The starting design was a 66-residue minibinder, modelled against the type I restriction enzyme R protein N-terminal domain-containing protein from the Terrabacteria group. Every structure and effect on binding described here is a computer prediction, not a measurement.

Target: MDKMMALYYDKVGEYVRDMAIEGLYTMPSFRPDLVIENADGHPIAVVEVKSRLNLSTDVATEMRRNILERGLPVHIPYFLLLSQDIGYLWKESKRNGSEETPAYVFPMDKVIARYSKRASDRRLYETELSLLVLQWLTHLSTEALEASEEPEKTLALSGFSDSIKHAMVLIEEEL

Starting design: MDYFYIRFIIKDGDKEQVLIVRVREFPDDEEIEKYVEKLKEIAGENPQKVEVYDASGKILKVYEIK

Predicted starting complex, target first:
Amino acid sequence: MDKMMALYYDKVGEYVRDMAIEGLYTMPSFRPDLVIENADGHPIAVVEVKSRLNLSTDVATEMRRNILERGLPVHIPYFLLLSQDIGYLWKESKRNGSEETPAYVFPMDKVIARYSKRASDRRLYETELSLLVLQWLTHLSTEALEASEEPEKTLALSGFSDSIKHAMVLIEEEL
Amino acid sequence: MDYFYIRFIIKDGDKEQVLIVRVREFPDDEEIEKYVEKLKEIAGENPQKVEVYDASGKILKVYEIK
């Protein structure tokens, strides 16, 4: 490799990392499918949506690890990884930091049935699932839903539902 | 970082549901129309109004949907 090219690449890489840490000039290298922010614009949760069925805990854990390694410059209390059949929730602990394995696992089938307008024994792609999750979490954030059924029961138990009350739920999109 | 926000306002009886998408570039009419079609076909929602606003909350564009 040309010494000038190697030096240039190294300096550009360092500059991009510095700017990403400060949040001044670049988009983050990781863009969540949805984000939930409080009224001040601070992130409460990151939500990742996957169009795969039967995601195991091990695969979900690895997916989250890879996302976190891309750099989230702020501590974010909740991380959700959702598919159409199963959801995973991580909750930050101040004592021990973030647990690597999910704190909660919950079914998603009733959410899909509730919000899908189509007969849904078919696989949903990420855009479809993202819109459905947007509807669901917006409803959860703006209304006092009964926590008598899953997944709302688990989300209430975890503290997630209370934490997102009156928060803004957003899809991040490149148009 | 300069974001734009697209909020889709959906009337459901006495309630109003608002769905929000955040984008990096100001959307043109075609992009808005495409997203409205996604909401209809995929989410089963028919928004009555779409507002585009900036990070300060200033409304930049409004679409009234019949």

The binder's second strand paired with a target strand through backbone hydrogen bonds, from I20 and R22 to target I171 and E173. Binder R22 also formed salt bridges with target E37 and E172, while L19 lay against L134, Q135 and T138 on a target helix. The binder's first helix placed I42 against target E128 and L131, and Y35 against target E173 and L175.

## Variant 1: P27V and I42R

Binder P27, in a loop, grazed target L175, and I42 rested on target E128 and L131. The calculation disfavored replacing them with valine and arginine, and no reliable pose emerged. A charged side chain may suit L131 poorly, though losing the proline could also have mattered.

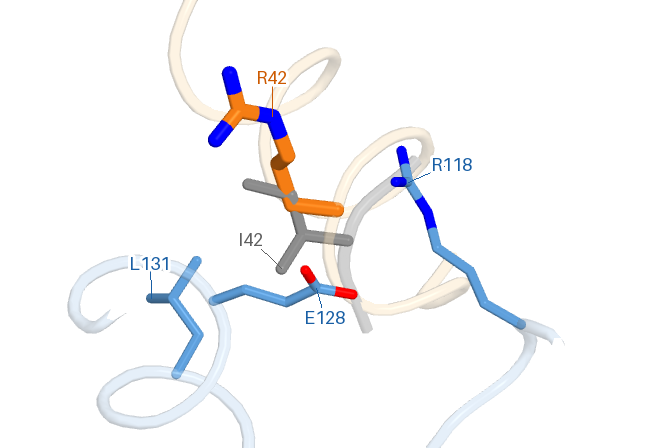
Binder change I42R near target R118, E128 and L131, with the old side chain gray, the new one orange and target residues blue. These views use one predicted model apiece and draw its polar contacts as dashes; the text follows the consensus of the predictions, so the two can differ.

## Variant 2: D28P and A43S

Binder D28 had no lasting target contact, and A43 only brushed target Y115, K117 and Q135. This pair of changes was strongly favored and became the reference, the best design so far. S43 hydrogen-bonded to target Q135, and P28 grazed target L175. Binder I42 gained a backbone hydrogen bond to target K117 and packing on L132, while binder K15 lost its salt bridge to target E143. Proline may have stiffened the loop and serine steadied the helix end, but their contributions could not be separated.

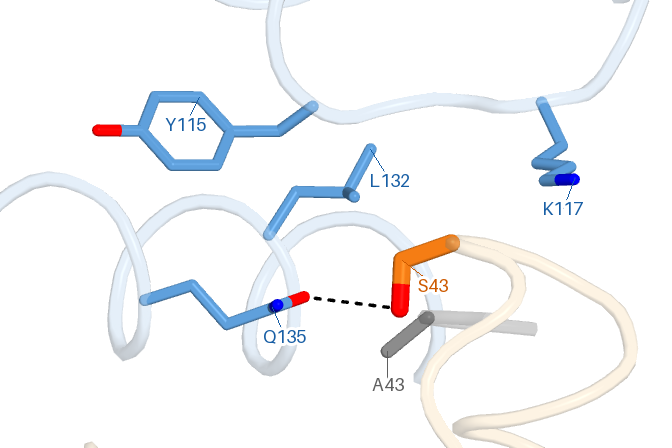
Binder change A43S with target Y115, K117, L132 and Q135.

## Variant 3: Y35D and I42L

Binder Y35 lay on target L131 and hydrogen-bonded to E173, while I42 contacted target K117, E128 and L132. The variant was heavily disfavored and could not be placed with confidence. Aspartate removed an aromatic ring and would bring negative charge toward target E173, plausibly a greater disturbance than exchanging isoleucine for leucine.

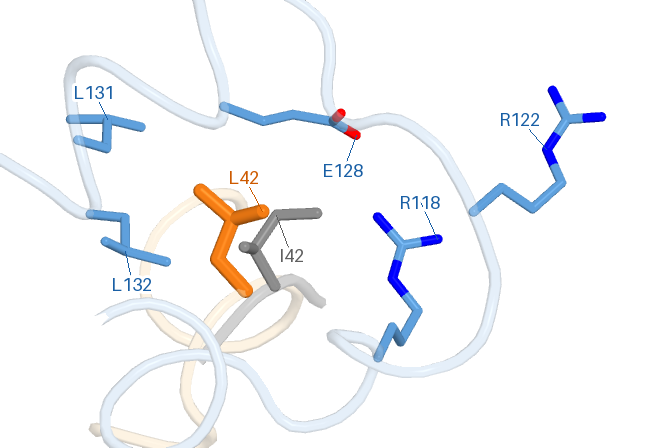
Binder change I42L with target E128, L131 and L132.

## Variant 4: K38E

Binder K38, on the first helix, leaned on target T127 and L131. Reversing its charge was disfavored by the calculation. The pose shifted, and E38 kept only the contact with L131. Repulsion from nearby target E128 was a likely cause.

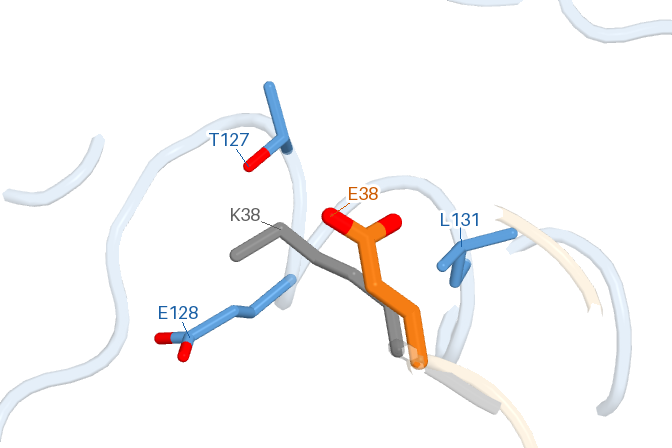
Binder change K38E beside target T127, E128 and L131.

## Variant 5: R22D and G44E

Binder R22 bridged target E37 and E172, lay on L170 and took part in the strand pairing. Binder G44, in a loop, scarcely reached target K117. The calculation strongly disfavored the two acidic replacements and found no dependable pose. Aspartate facing two glutamates would turn attraction into repulsion, although G44E may have added to the penalty.

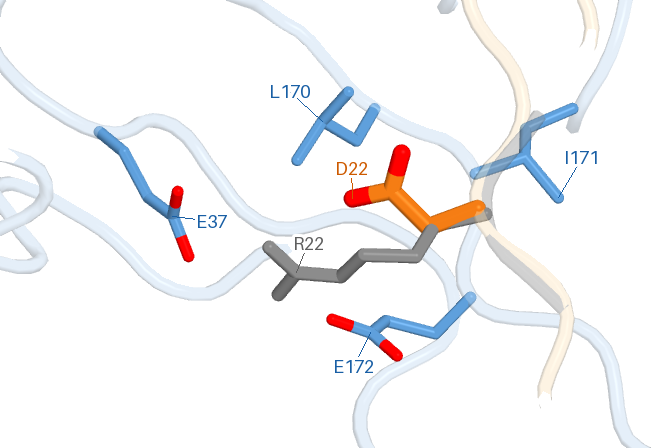
Binder change R22D, overlaid on the earlier design's pose, with target E37, L170, I171 and E172.

## Variant 6: L19F

Binder L19 nestled against target L134, Q135 and T138. Phenylalanine there was sharply disfavored, leaving the pose uncertain. Both residues are hydrophobic, so the larger, rigid ring probably did not fit against the target helix.

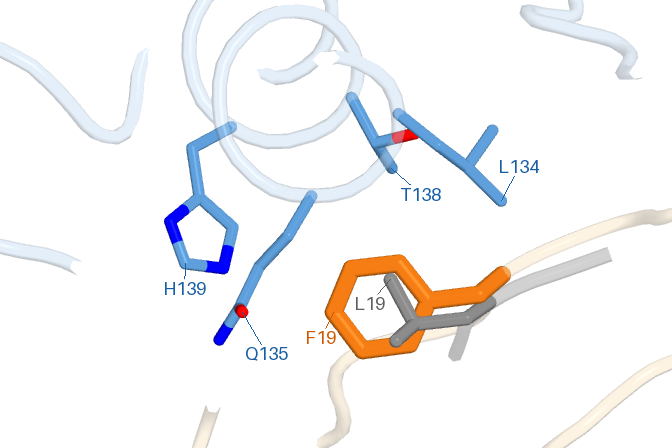
Binder change L19F with target L134, Q135, T138 and H139.

## Variant 7: V18A

Binder V18, on the second strand, hardly touched target T138. Trimming it to alanine was disfavored. A18 made the same faint contact. Binder S43 lost its hydrogen bond to target Q135, but D12 gained one to target H139, and other packing appeared. These contacts gave no clear explanation, though alanine's low preference for strands may have mattered.

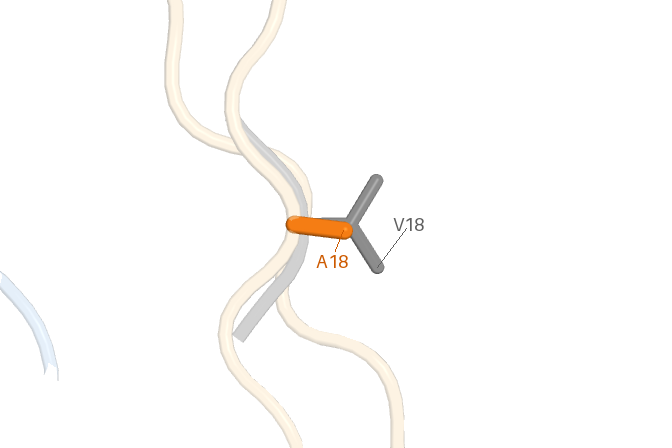
Binder change V18A, with no target residue near enough to be drawn.

## Variant 8: I10V

Binder I10, on the first strand, had no steady contact with the target. The calculation favored valine, and this variant became the reference. V10 did not engage the target either, but binder D12 now packed against and hydrogen-bonded to target H139, and binder Q17 lay on target T138. The hydrogen bond from binder S43 disappeared. The benefit was presumably indirect, perhaps a small adjustment of the binder's sheet.

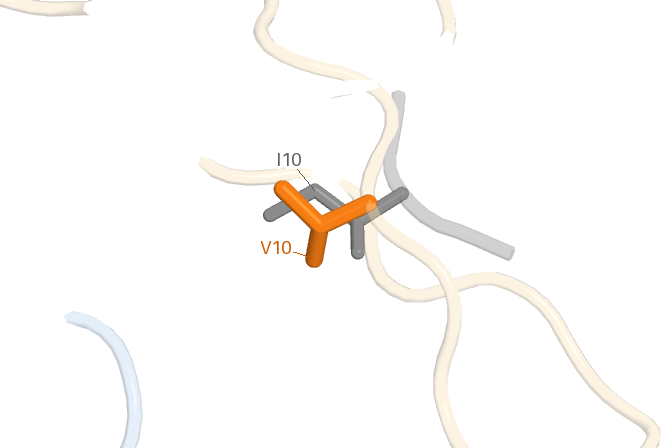
Binder change I10V, with no target residue close enough to show.

## Variant 9: Q17N and K38E

Binder Q17 hydrogen-bonded to target H139 and the backbone of Q135, and lay on T138. Binder K38 touched target T127. Together the changes were disfavored by a wide margin. In a shifted pose, N17 barely reached H139, binder D12 lost its hold on that histidine, and E38 moved onto target L131. Asparagine was probably too short to keep glutamine's bonds, but K38E had already been disfavored alone.

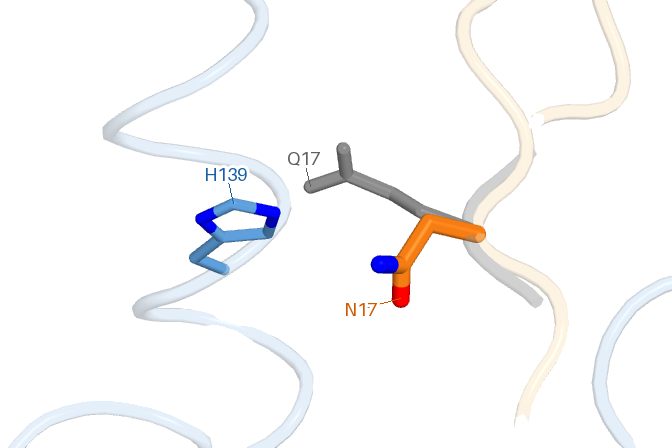
Binder change Q17N near target H139, with the old binder overlaid on the new pose.

## Variant 10: L39M and I42N

Binder L39 sat on target L131, while I42 packed against target S116, E128 and L131 and made a backbone bond to K117. The calculation strongly disfavored this combination. M39 stayed on L131. N42 kept the backbone bond, added one to the backbone of E128 and touched L132, but left L131. A polar amide was probably a poor partner for this leucine patch, although the methionine's effect was not isolated.

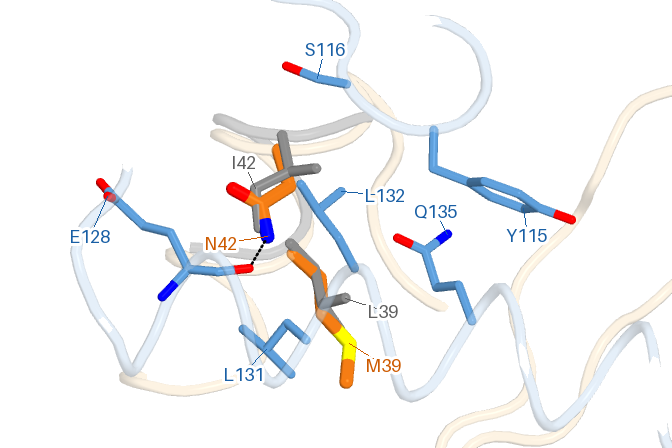
Binder changes I42N and L39M with target S116, E128, L131 and L132.

## Variant 11: E30D and Y35H

Binder E30 made no regular target contact, whereas Y35 spanned target L131 and E173, hydrogen-bonding to the latter. This variant was also heavily disfavored, with no trustworthy pose. Histidine, shorter and more polar than tyrosine, may have been unable to serve both partners, and aspartate at position 30 could have weakened the helix.

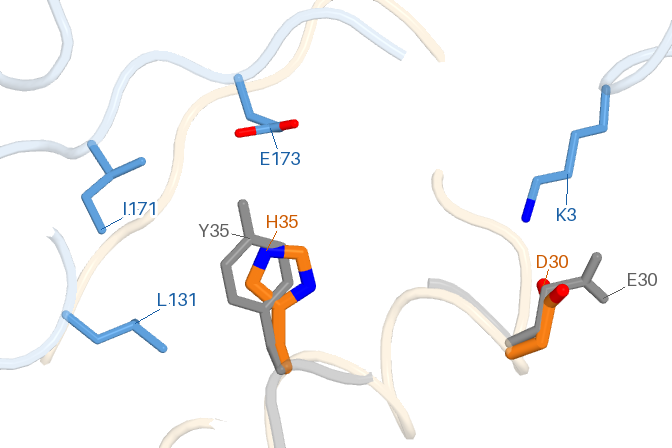
Binder changes Y35H and E30D, overlaid on the earlier design's pose, with target L131, I171 and E173.

## Variant 12: R24Y and I42L

Binder R24, in the loop after the second strand, just brushed target E173, and I42 contacted target S116, K117, E128 and L131. The pair was favored by the calculation and became the reference. Y24 lay against target R31 and E172 and hydrogen-bonded to E172. L42 kept the backbone bond to K117 and covered E128, L131 and L132. Either change could have helped. Leucine's acceptance here also pointed to Y35D as the main problem in variant 3.

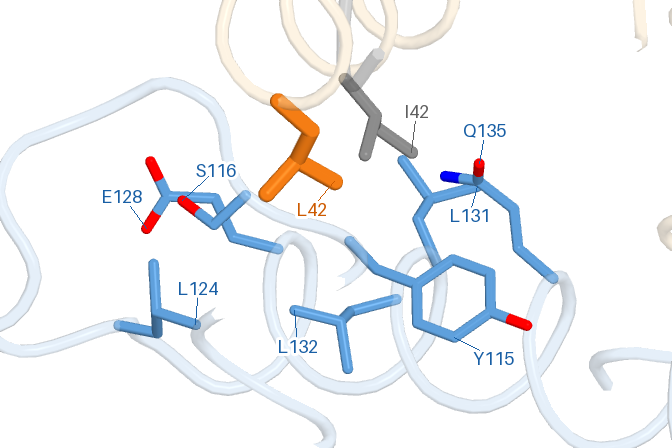
Binder change I42L with target S116, E128, L131 and L132.

## Variant 13: V18K and L39K

Binder V18 grazed target T138, and L39 rested on target L131. The calculation was indifferent to lysine at both positions, so the reference stayed. The pose shifted, with K18 still skimming T138 and K39 only lightly touching target L131 and Q135. Lysine's long hydrocarbon stem may have partly stood in for the old side chains.

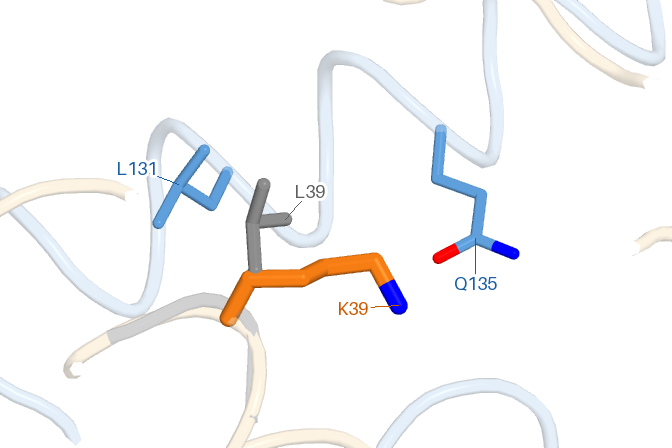
Binder change L39K near target L131 and Q135, with the old binder overlaid on the new pose.

## Variant 14: I20Y

Binder I20 lay on target M168 and L170 and made a backbone bond to I171. Tyrosine was neither favored nor disfavored, and was not kept. Y20 preserved all these contacts, while binder Y5 replaced R22 against L170. This site seemed to have room for a ring without rewarding it.

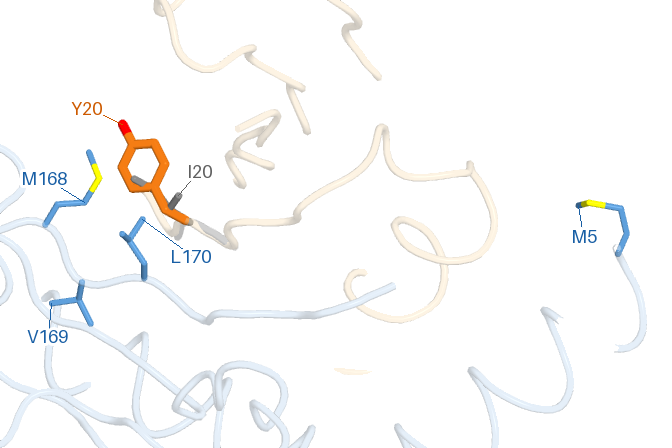
Binder change I20Y with target M168, V169 and L170.

## Variant 15: R7G and Y24R

Binder R7, on the first strand, had no persistent target contact, while Y24 engaged target R31 and E172. The calculation disfavored these changes. The restored R24 touched target M27, lost the hydrogen bond to E172 and brought its positive charge close to R31. This supported a role for the tyrosine, though glycine may also have loosened the binder's sheet.

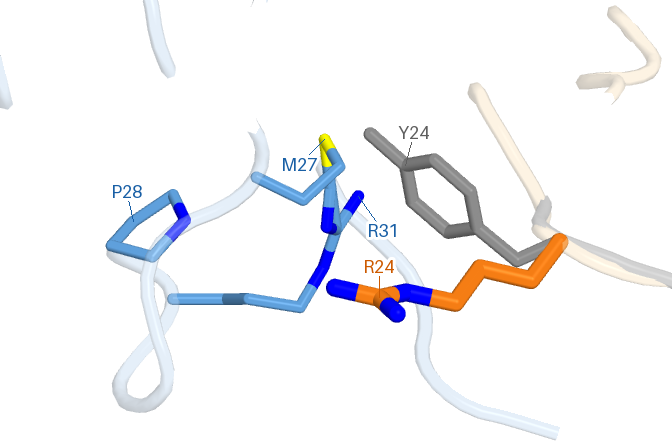
Binder change Y24R near target M27, P28 and R31, with the old binder overlaid on the new pose.

## Variant 16: K38A

Binder K38 now made only glancing contacts with target T127, E128 and L131. Alanine was about neutral in the calculation and was not carried forward. A38 packed on E128, and binder K34 and Y35 reached target T127. Since the lysine appeared dispensable, the earlier penalty for K38E probably came from adding a negative charge.

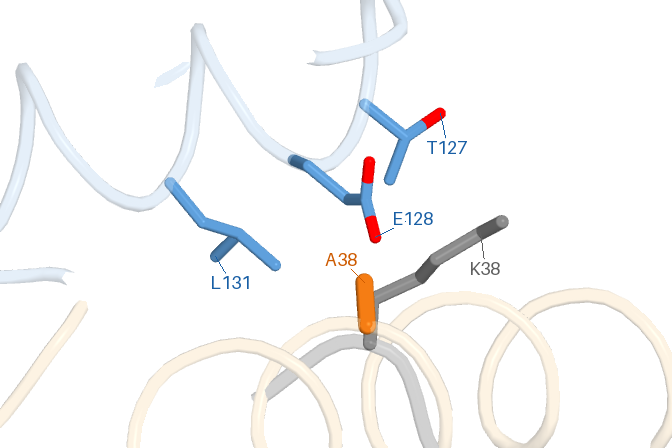
Binder change K38A beside target T127, E128 and L131.

## Variant 17: G57F and V62T

Neither binder G57, in a loop, nor V62, on the fourth strand, held any contact with the target. The calculation showed no real preference, and the reference stood. Although the pose shifted, both new side chains stayed clear of the target, which probably explained the small effect.

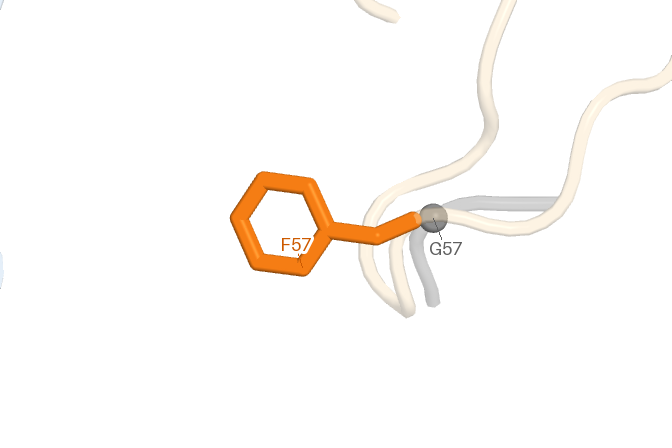
Binder change G57F, with no target residue within drawing range.

## Variant 18: E41D and G57F

Binder E41 sat close to the like charge of target E128, while G57 lay away from the interface. This variant came out level with the reference and was not adopted. D41 lightly touched target K117 and R118, and F57 again made no contact. Any relief of repulsion may have been too small to matter.

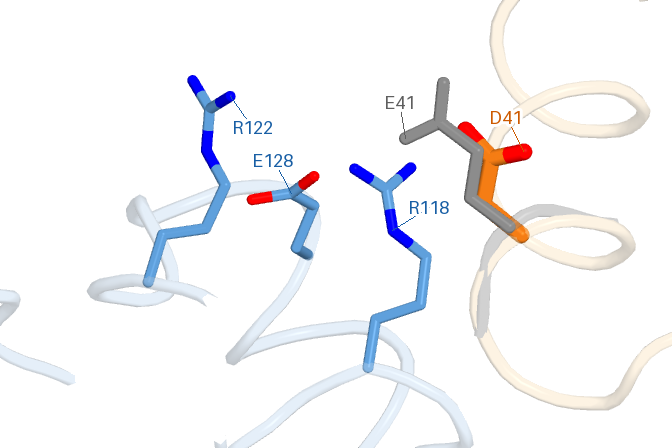
Binder change E41D with target R118, R122 and E128.

## The resulting design

The best design overall was variant 12, carrying I10V, R24Y, D28P, I42L and A43S. The calculation favored it strongly over the start and modelled its interface with confidence.

Final design: MDYFYIRFIVKDGDKEQVLIVRVYEFPPDEEIEKYVEKLKELSGENPQKVEVYDASGKILKVYEIK

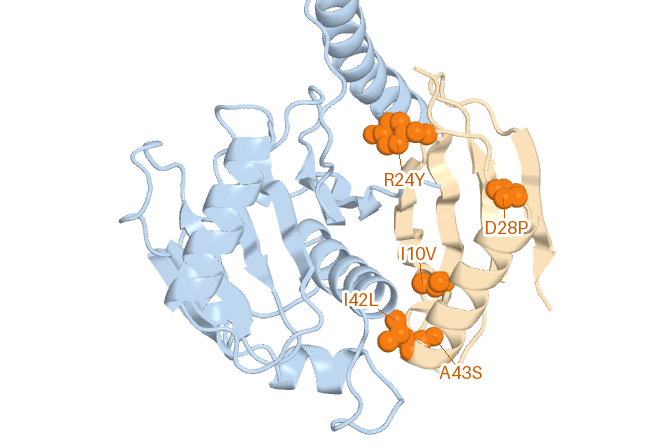
The whole final complex, with the target pale blue, the binder pale orange and side chains that differ from the start as orange spheres.

The predictions favored a binder that paired its second strand with target I171 and E173 while covering the neighboring helix. Along that strand, they favored leucine over phenylalanine at binder position 19, either isoleucine or tyrosine at 20 against target M168 and L170, and arginine at 22 between target E37 and E172. The preferred designs also had binder D12 and Q17 reaching target H139, and the best placed Y24 against target R31 and E172. On the binder helix, the predictions favored tyrosine at 35, spanning target L131 and E173, and a branched hydrophobic residue at 42, against target L131 and L132.

The clearest changes to avoid were those disfavored alone: phenylalanine at binder position 19, alanine at 18 and glutamate at 38. With less certainty, because they came in pairs, the predictions also argued against aspartate at 22, aspartate or histidine at 35, arginine or asparagine at 42, and shortening Q17.